The target is a HIRAN domain-containing protein from Gammaproteobacteria: MPQLFVAEPDIPPLHLSLAGFQYHRAEGIWPFLRPGLELRLRREPWNRHDPLAVAVYYRREKLGYLPRTDNAAVARWLDQGRTLRASIAGLAEGGYPRGRVQLRVQLTHGAPVLS

The starting binder is a 121-residue nanobody: QVQLQESGGGLVQPGGSLRLSCAASGFTFSDNWMYWVRQAPEKGLEWVSTIKEDDDDTYYADSVKGRFTVSRDNAKNTLYLQMNSLKPEDAAQYYCAKDRGLNVGIANLYRGQGTQVTVSS

In silico complex, binder last:
């Protein structure tokens, strides 16, 4: 089946605040963060504090996590092999490390991208 | 084409050791995180280990920590899993796997054909 990503028509995007941003060493990338940038979500089964942890990356840099209180649906979708897109929805005042990153996570249709 | 070929499985007694290998081709091996996952007949796919681009960033399931060691040789495009002190609950089909791009969960990793590990007294 061809690789095609189509948004789920009846499921609105989730809007989440990135958790843990100030605790990750991402000072080199803060100036490059912009609304609309695509982010990578990675499950962390090894996370001792949250078995449903979903890490958020830009390129190779971990920016933080989806909030523990709100990550269950996304973790379930990833564990089921569903296709998601994640992006920066907005940036709140301040630079690293005090800045806040708002995320948009959208359930989509399509095959995973092969690298 | 992406190819992952696992080898080194077999039958061992409890407490024994095996070393699994995975020959990779069709992608830039050194730029990819690599995974070991396993599947036993009555269980779903289970994450075993992850290694980032080099040997220094390794992670293990609690059930194998201290007994299994993941490593890679980027010059040979080969992933390894050294399994020591094997237990009956380690018996499974073992798969070498890589991420598929953006959203990475263990259910949507690219997996090879697998190699069978059997542990019996």

The nanobody's CDR3 loop lies along a target strand, hydrogen-bonding with the backbone at L41 and R43, and also reaches the target's Q80, G81 and L84. The site is rich in arginine, and binder D99 forms salt bridges with R40 and R42. Nearby, framework residues W47, T50 and Y59 gather around the target's W46. Numbering is sequential along each chain and follows no antibody scheme.

Every structure and binding effect here is computed, not measured. Each mutant is made from the best design so far, called the parent.

V104Y puts an aromatic ring on a CDR3 residue that rests against the target's R42 and pairs its backbone with L41 and R43. The mutation is predicted to leave the nanobody a far weaker binder. No reliable bound structure emerges, so there are no new contacts to explain the loss.

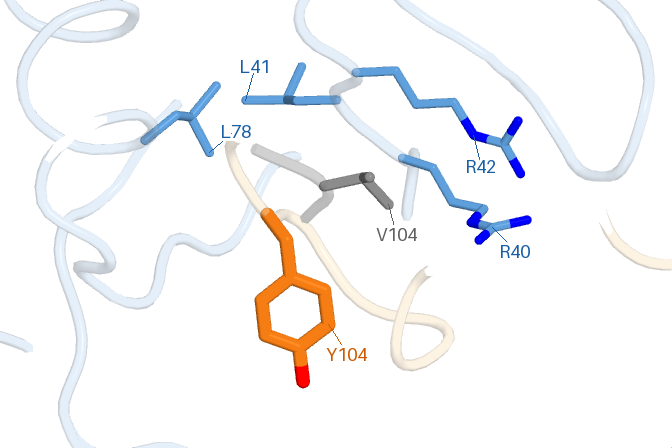
V104Y, with the old side chain in gray, the new one in orange and target residues R40, L41, R42 and L78 in blue. These views use one predicted model apiece and draw its polar contacts as dashes; the text follows the consensus of the predictions, so the two can differ.

Y59S/A107K replaces a framework tyrosine that lies against target W46 and a CDR3 alanine that touches target Q80. Relative to the parent, the pair makes a much poorer predicted binder. The model cannot place it on the target with any certainty, and either mutation, or both, could be responsible.

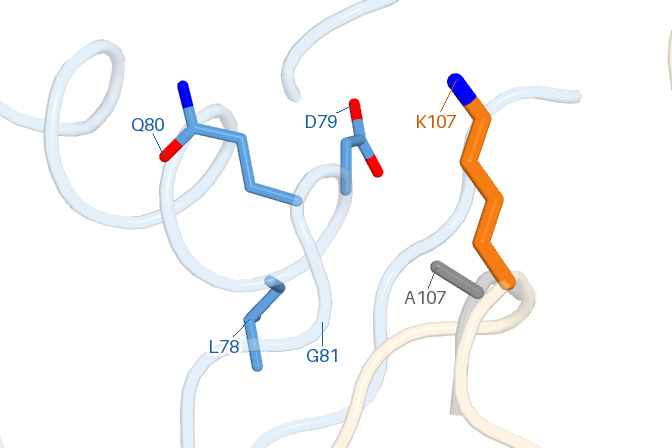
A107K beside target residues L78, D79, Q80 and G81.

Y59A/V104P trims the same tyrosine beside target W46 and puts proline in place of the valine that pairs with the target strand. In the model, this form performs far worse than the parent and has no dependable binding position. Proline lacks the backbone NH used in strand pairing, which is a plausible cause, but its effect cannot be separated from that of Y59A.

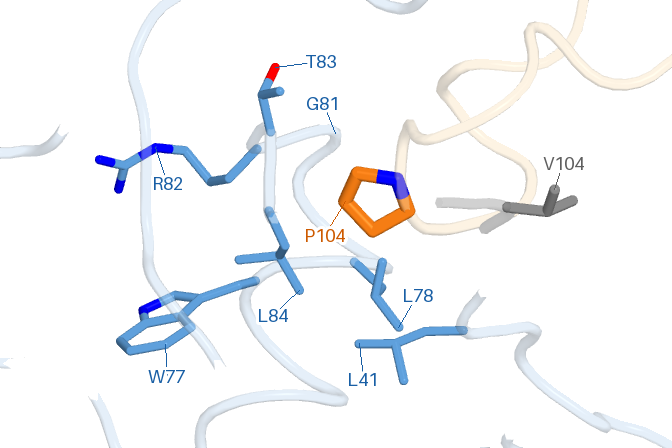
V104P laid onto the parent's pose, with target residues including L41, W77, L78 and L84.

A107G removes the methyl group from the alanine that touches target Q80. Following this mutation, the complex shows greatly improved predicted binding. G107 makes backbone hydrogen bonds with L78 and D79 in a target helix, and binder I106 meets target P45. Glycine's small size and flexibility probably let the two main chains come together. That seems to outweigh losing the contacts of binder D31 with target R60 and binder W33 with target Y57. The A107G mutant becomes the parent.

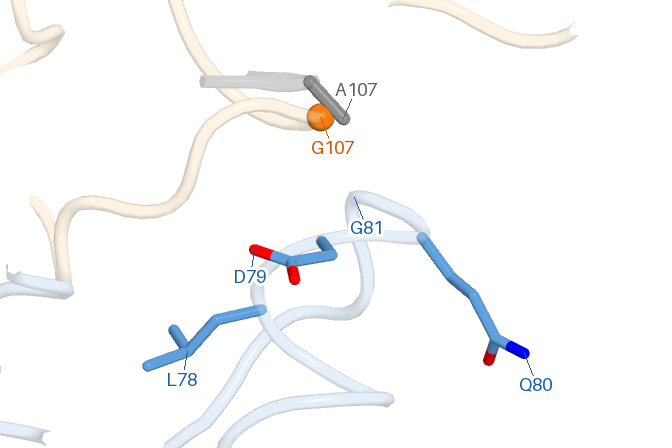
A107G with the target's L78, D79, Q80 and G81.

G105S adds a small polar side chain where glycine only grazes target R43 and L78. If it goes ahead, the parent is expected to remain the better binder. The serine contacts both residues and hydrogen-bonds with the target's D79 and the backbone of L78, and new polar contacts appear elsewhere. However, binder G107 loses its backbone bonds to the helix and I106 leaves target P45. The new contacts apparently do not repay those they displace.

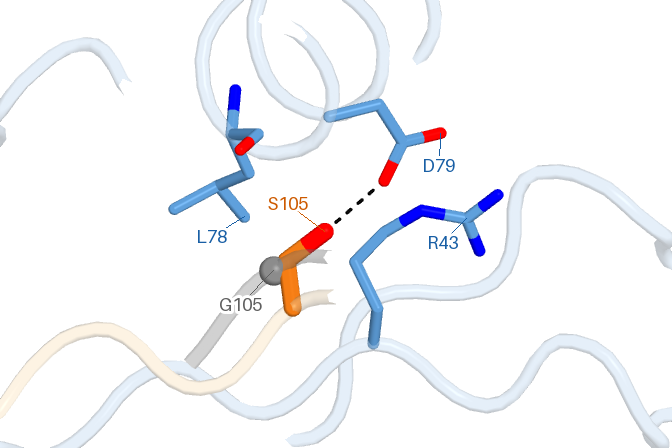
G105S among target residues R43, L78 and D79.

V104R brings a long, positively charged side chain to the valine position beside target R42. It leaves the nanobody a much weaker binder in the prediction, with no trustworthy bound arrangement. Repulsion from the target's R40, R42 and R43 may contribute, although uncharged tyrosine also fares very badly here.

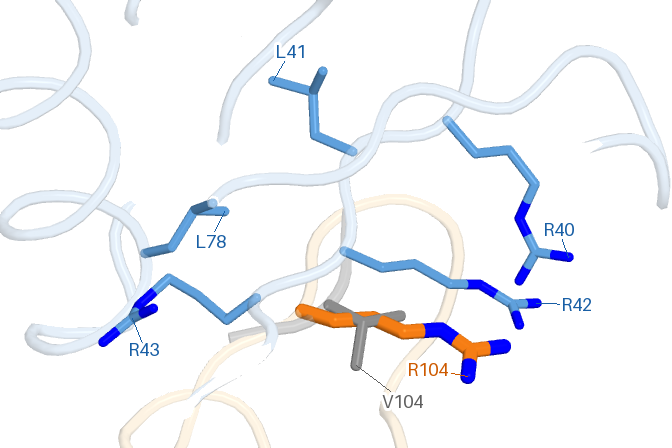
V104R near target residues R40, L41, R42, R43 and L78.

G105P swaps the flexible glycine that brushes target R43 and L78 for rigid proline. Compared with the parent, the result is a far poorer computed binder, and its position on the target is unresolved. Since serine also loses ground, the loop may need glycine's compactness or backbone freedom at this point.

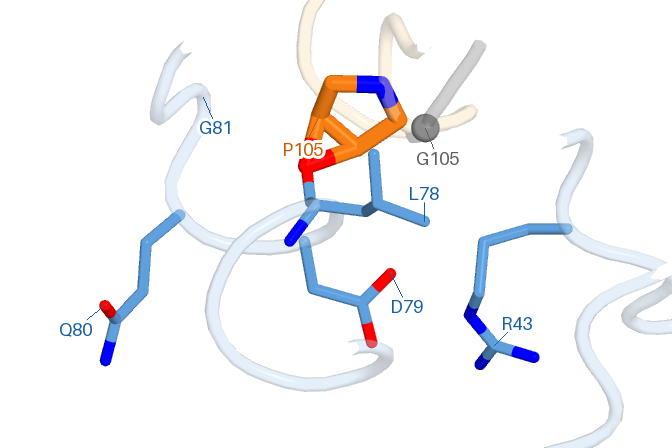
G105P with target R43 and the stretch from L78 to G81.

W33D replaces a CDR1 tryptophan, which leans on target R42 and W46, with a small acid. This form is predicted to perform about on a par with the parent. D33 finds no lasting partner, even with arginine nearby. Binder Y35 takes up contact with target W46 and I106 with target D79, while binder D99 loses target R40 and N108 loses target G81. These shifts may roughly cancel, and the parent keeps its tryptophan.

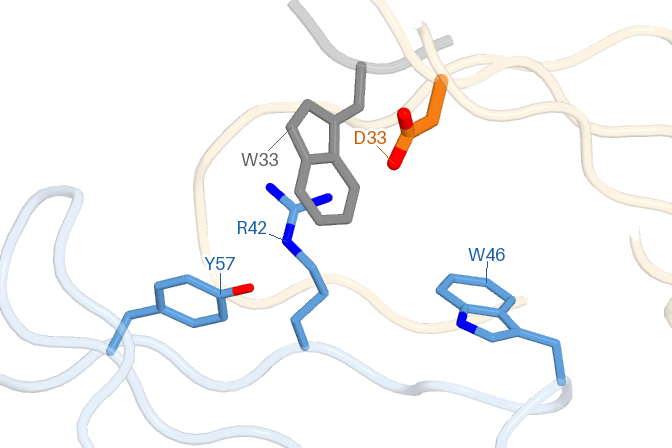
W33D alongside target residues R42, W46 and Y57.

L102I moves the branch point of a CDR3 side chain that only skims target R40. After the swap, the complex shows essentially unchanged modelled binding. I102 sits more fully against R40 and makes a backbone hydrogen bond to it, but the closer contact brings no evident gain, and the parent stays as it is.

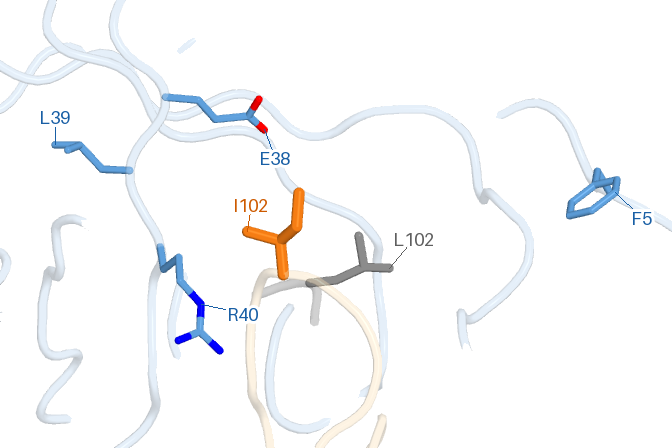
L102I with target residues F5, E38, L39 and R40.

T50Q lengthens a framework side chain that touches target W46. With this mutation, the parent is expected to be roughly matched as a binder. Glutamine keeps the W46 contact, which may be all this position has to supply, and contacts elsewhere show a mix of gains and losses. T50Q is not carried forward.

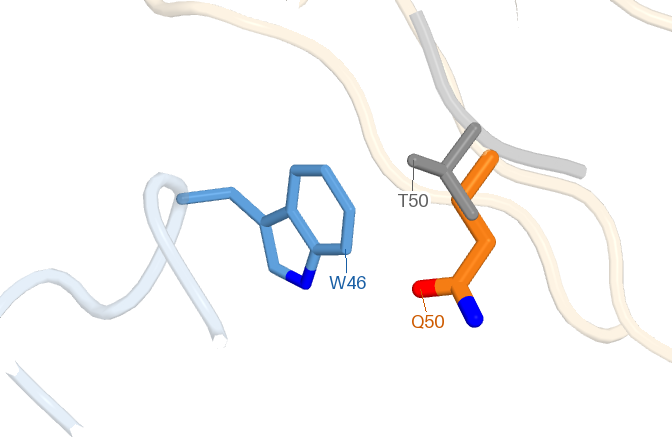
T50Q next to the target's W46.

Y59V exchanges the tyrosine against target W46 for a smaller hydrophobic residue. It leaves the nanobody about as good a predicted binder as before. Valine still reaches W46, and binder L102 and V104 gain contact with target R40. The aromatic ring therefore looks dispensable, though this does not tell us whether the earlier serine or alanine would be tolerated alone. The parent retains Y59.

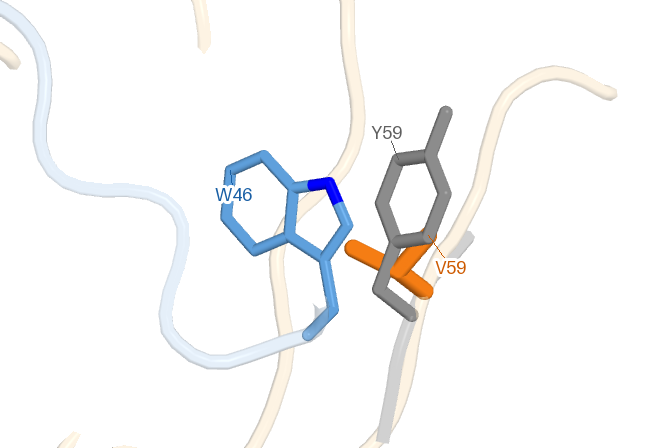
Y59V next to the target's W46.

R100L/V104W changes an arginine with no persistent target contact in this parent, along with the valine that touches target R42 and pairs with L41 and R43. Relative to the parent, the mutant is a poorer binder in the model. L100 also lacks a steady partner, while W104 keeps the strand pairing and spreads over target R42, R43 and P45. Binder I106 gains contact with target D79, but G107 loses its bond to target L78, suggesting that the loop shifts at some cost. Neither mutation is isolated. Because tryptophan can be accommodated here, size alone is unlikely to explain the tyrosine and arginine results.

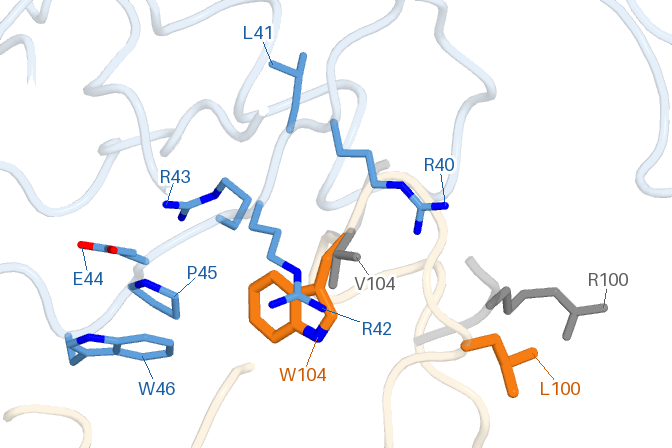
R100L/V104W with the target segment from R40 to W46.

G107Y puts a large ring on the glycine whose backbone bonds with target L78 and D79. Against the target, this form is computed to perform worse than the parent. Tyrosine touches D79 but gives up those bonds, and binder V104 loses its pairing with target R43. New contacts with the target's Y57 and R60 do not appear to compensate. As with alanine, a side chain at 107 seems to hold the backbone away from the helix.

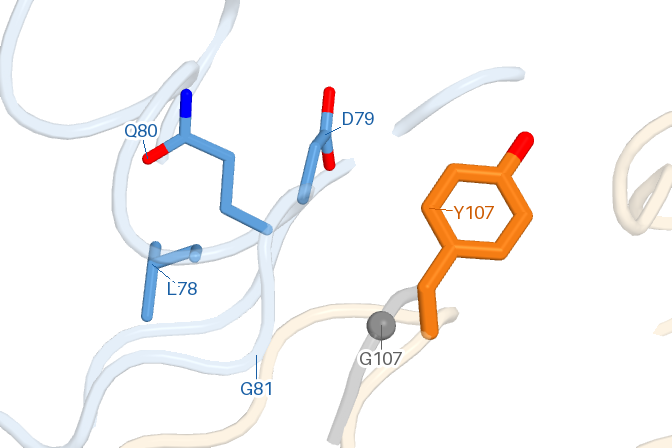
G107Y beside target residues L78, D79, Q80 and G81.

N103Y enlarges a CDR3 asparagine that touches target L84 and hydrogen-bonds to its backbone. Following the mutation, the complex shows improved predicted binding. The tyrosine nestles among target E38, L41, L84, R85 and A86, with hydrogen bonds to E38 and the backbone of A86. Its advantage is probably a ring that covers nonpolar surface combined with a hydroxyl that reaches polar partners. Elsewhere, binder D62 gains a salt bridge with target R48, L102 settles against target R40, and I106 moves from target P45 to D79. The parent now carries N103Y/A107G.

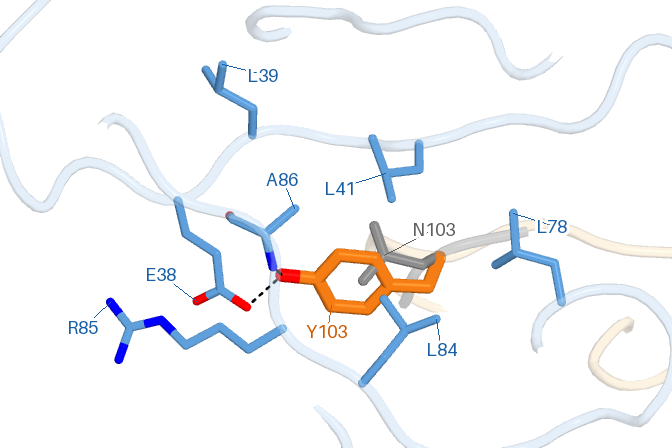
N103Y among target residues including E38, L41, L84, R85 and A86.

Y103I/I106L replaces that tyrosine, with its spread of contacts from target E38 to A86, and the isoleucine resting on target D79. If both go ahead, the parent is predicted to be the better binder. I103 reaches only target L41 and L84 and makes no hydrogen bonds, while L106 touches target P45 and pairs with the backbone of L78. The smaller footprint at 103 is a likely cause, but I106L may share the responsibility.

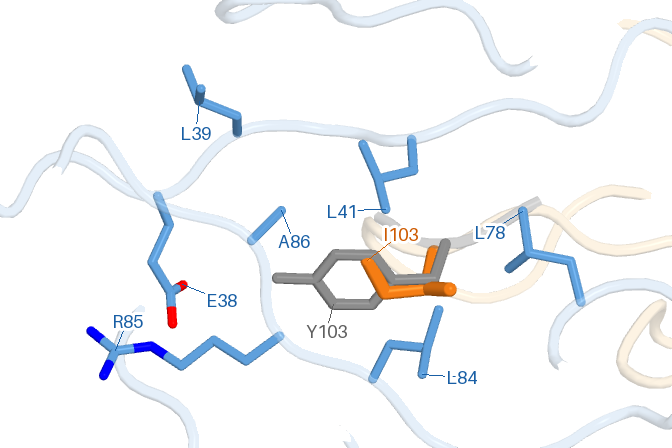
Y103I among target residues including E38, L41, L84, R85 and A86.

L102I/N108T alters two CDR3 positions. In this parent, L102 lies against target E38 and R40 and pairs with the backbone of L41, while N108 makes only glancing contact with target L78 and G81. Together the mutations leave the nanobody a stronger predicted binder. I102 keeps the leucine's contacts and T108 settles onto L78 and G81, although binder D62 loses its salt bridge with target R48. Threonine's methyl group may suit this nonpolar patch. The earlier neutral result for L102I also points toward N108T, but it comes from a different parent, so the credit stays with the pair. Both mutations are kept.

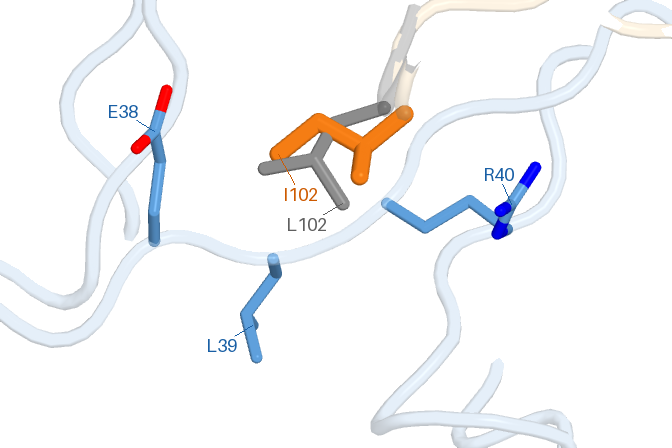
L102I with target residues E38, L39 and R40.

Y103R puts a flexible, charged side chain in place of the ring that covers target L41 and L84 and hydrogen-bonds with E38 and A86. Relative to the parent, it makes the nanobody a far poorer predicted binder, with no convincing bound structure. Arginine could in principle pair with E38, but it probably cannot reproduce the ring's fit, and the target's R85 may repel it.

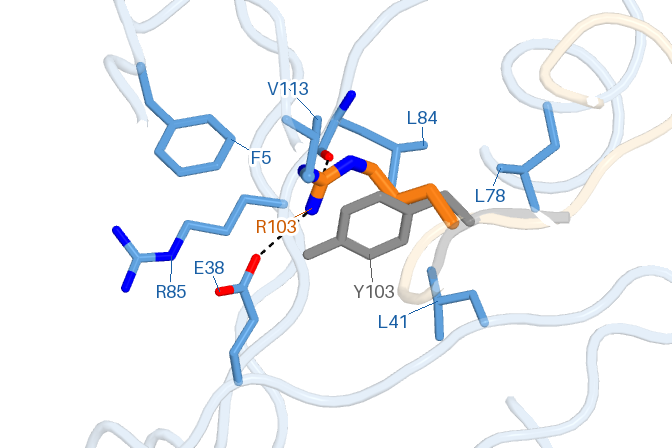
Y103R with target residues including E38, L41, L84 and R85.

The best design overall is L102I/N103Y/A107G/N108T, which has a confidently modelled interface and is predicted to bind far better than the starting nanobody: QVQLQESGGGLVQPGGSLRLSCAASGFTFSDNWMYWVRQAPEKGLEWVSTIKEDDDDTYYADSVKGRFTVSRDNAKNTLYLQMNSLKPEDAAQYYCAKDRGIYVGIGTLYRGQGTQVTVSS

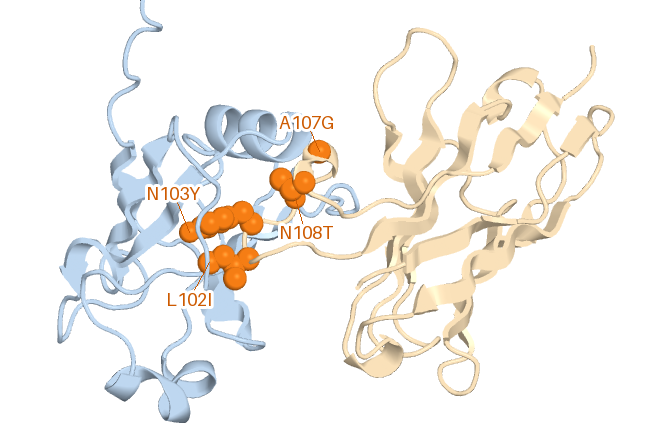
The whole final complex, with the target in pale blue, the binder in pale orange and the side chains that differ from the start as orange spheres.

For this target, the predictions favor a CDR3 whose backbone bonds to both the strand at L41 and R43 and the helix at L78 and D79. Binder positions 102 and 104 provide the strand pairing. Leucine or isoleucine serves at 102, and no mutant that replaces valine at 104 matches its parent. At the helix, glycine is preferred at binder positions 105 and 107, apparently because it lets the main chain come close. Tyrosine is the best of the residues tried at 103, offering both a broad surface and hydrogen bonds, and threonine at 108 is favored in combination with I102.

Around that core, binder D99 complements the target's R40 and R42, while binder W33, W47, T50 and Y59 surround target W46. Positions 33, 50 and 59 each tolerate a substitution with little predicted change, and W47 and D99 are untested. The predictions argue against proline in the bonded stretch of CDR3, arginine at 103 or 104, large aromatics at 104, and side chains that add contacts at the expense of G107's backbone hydrogen bonds.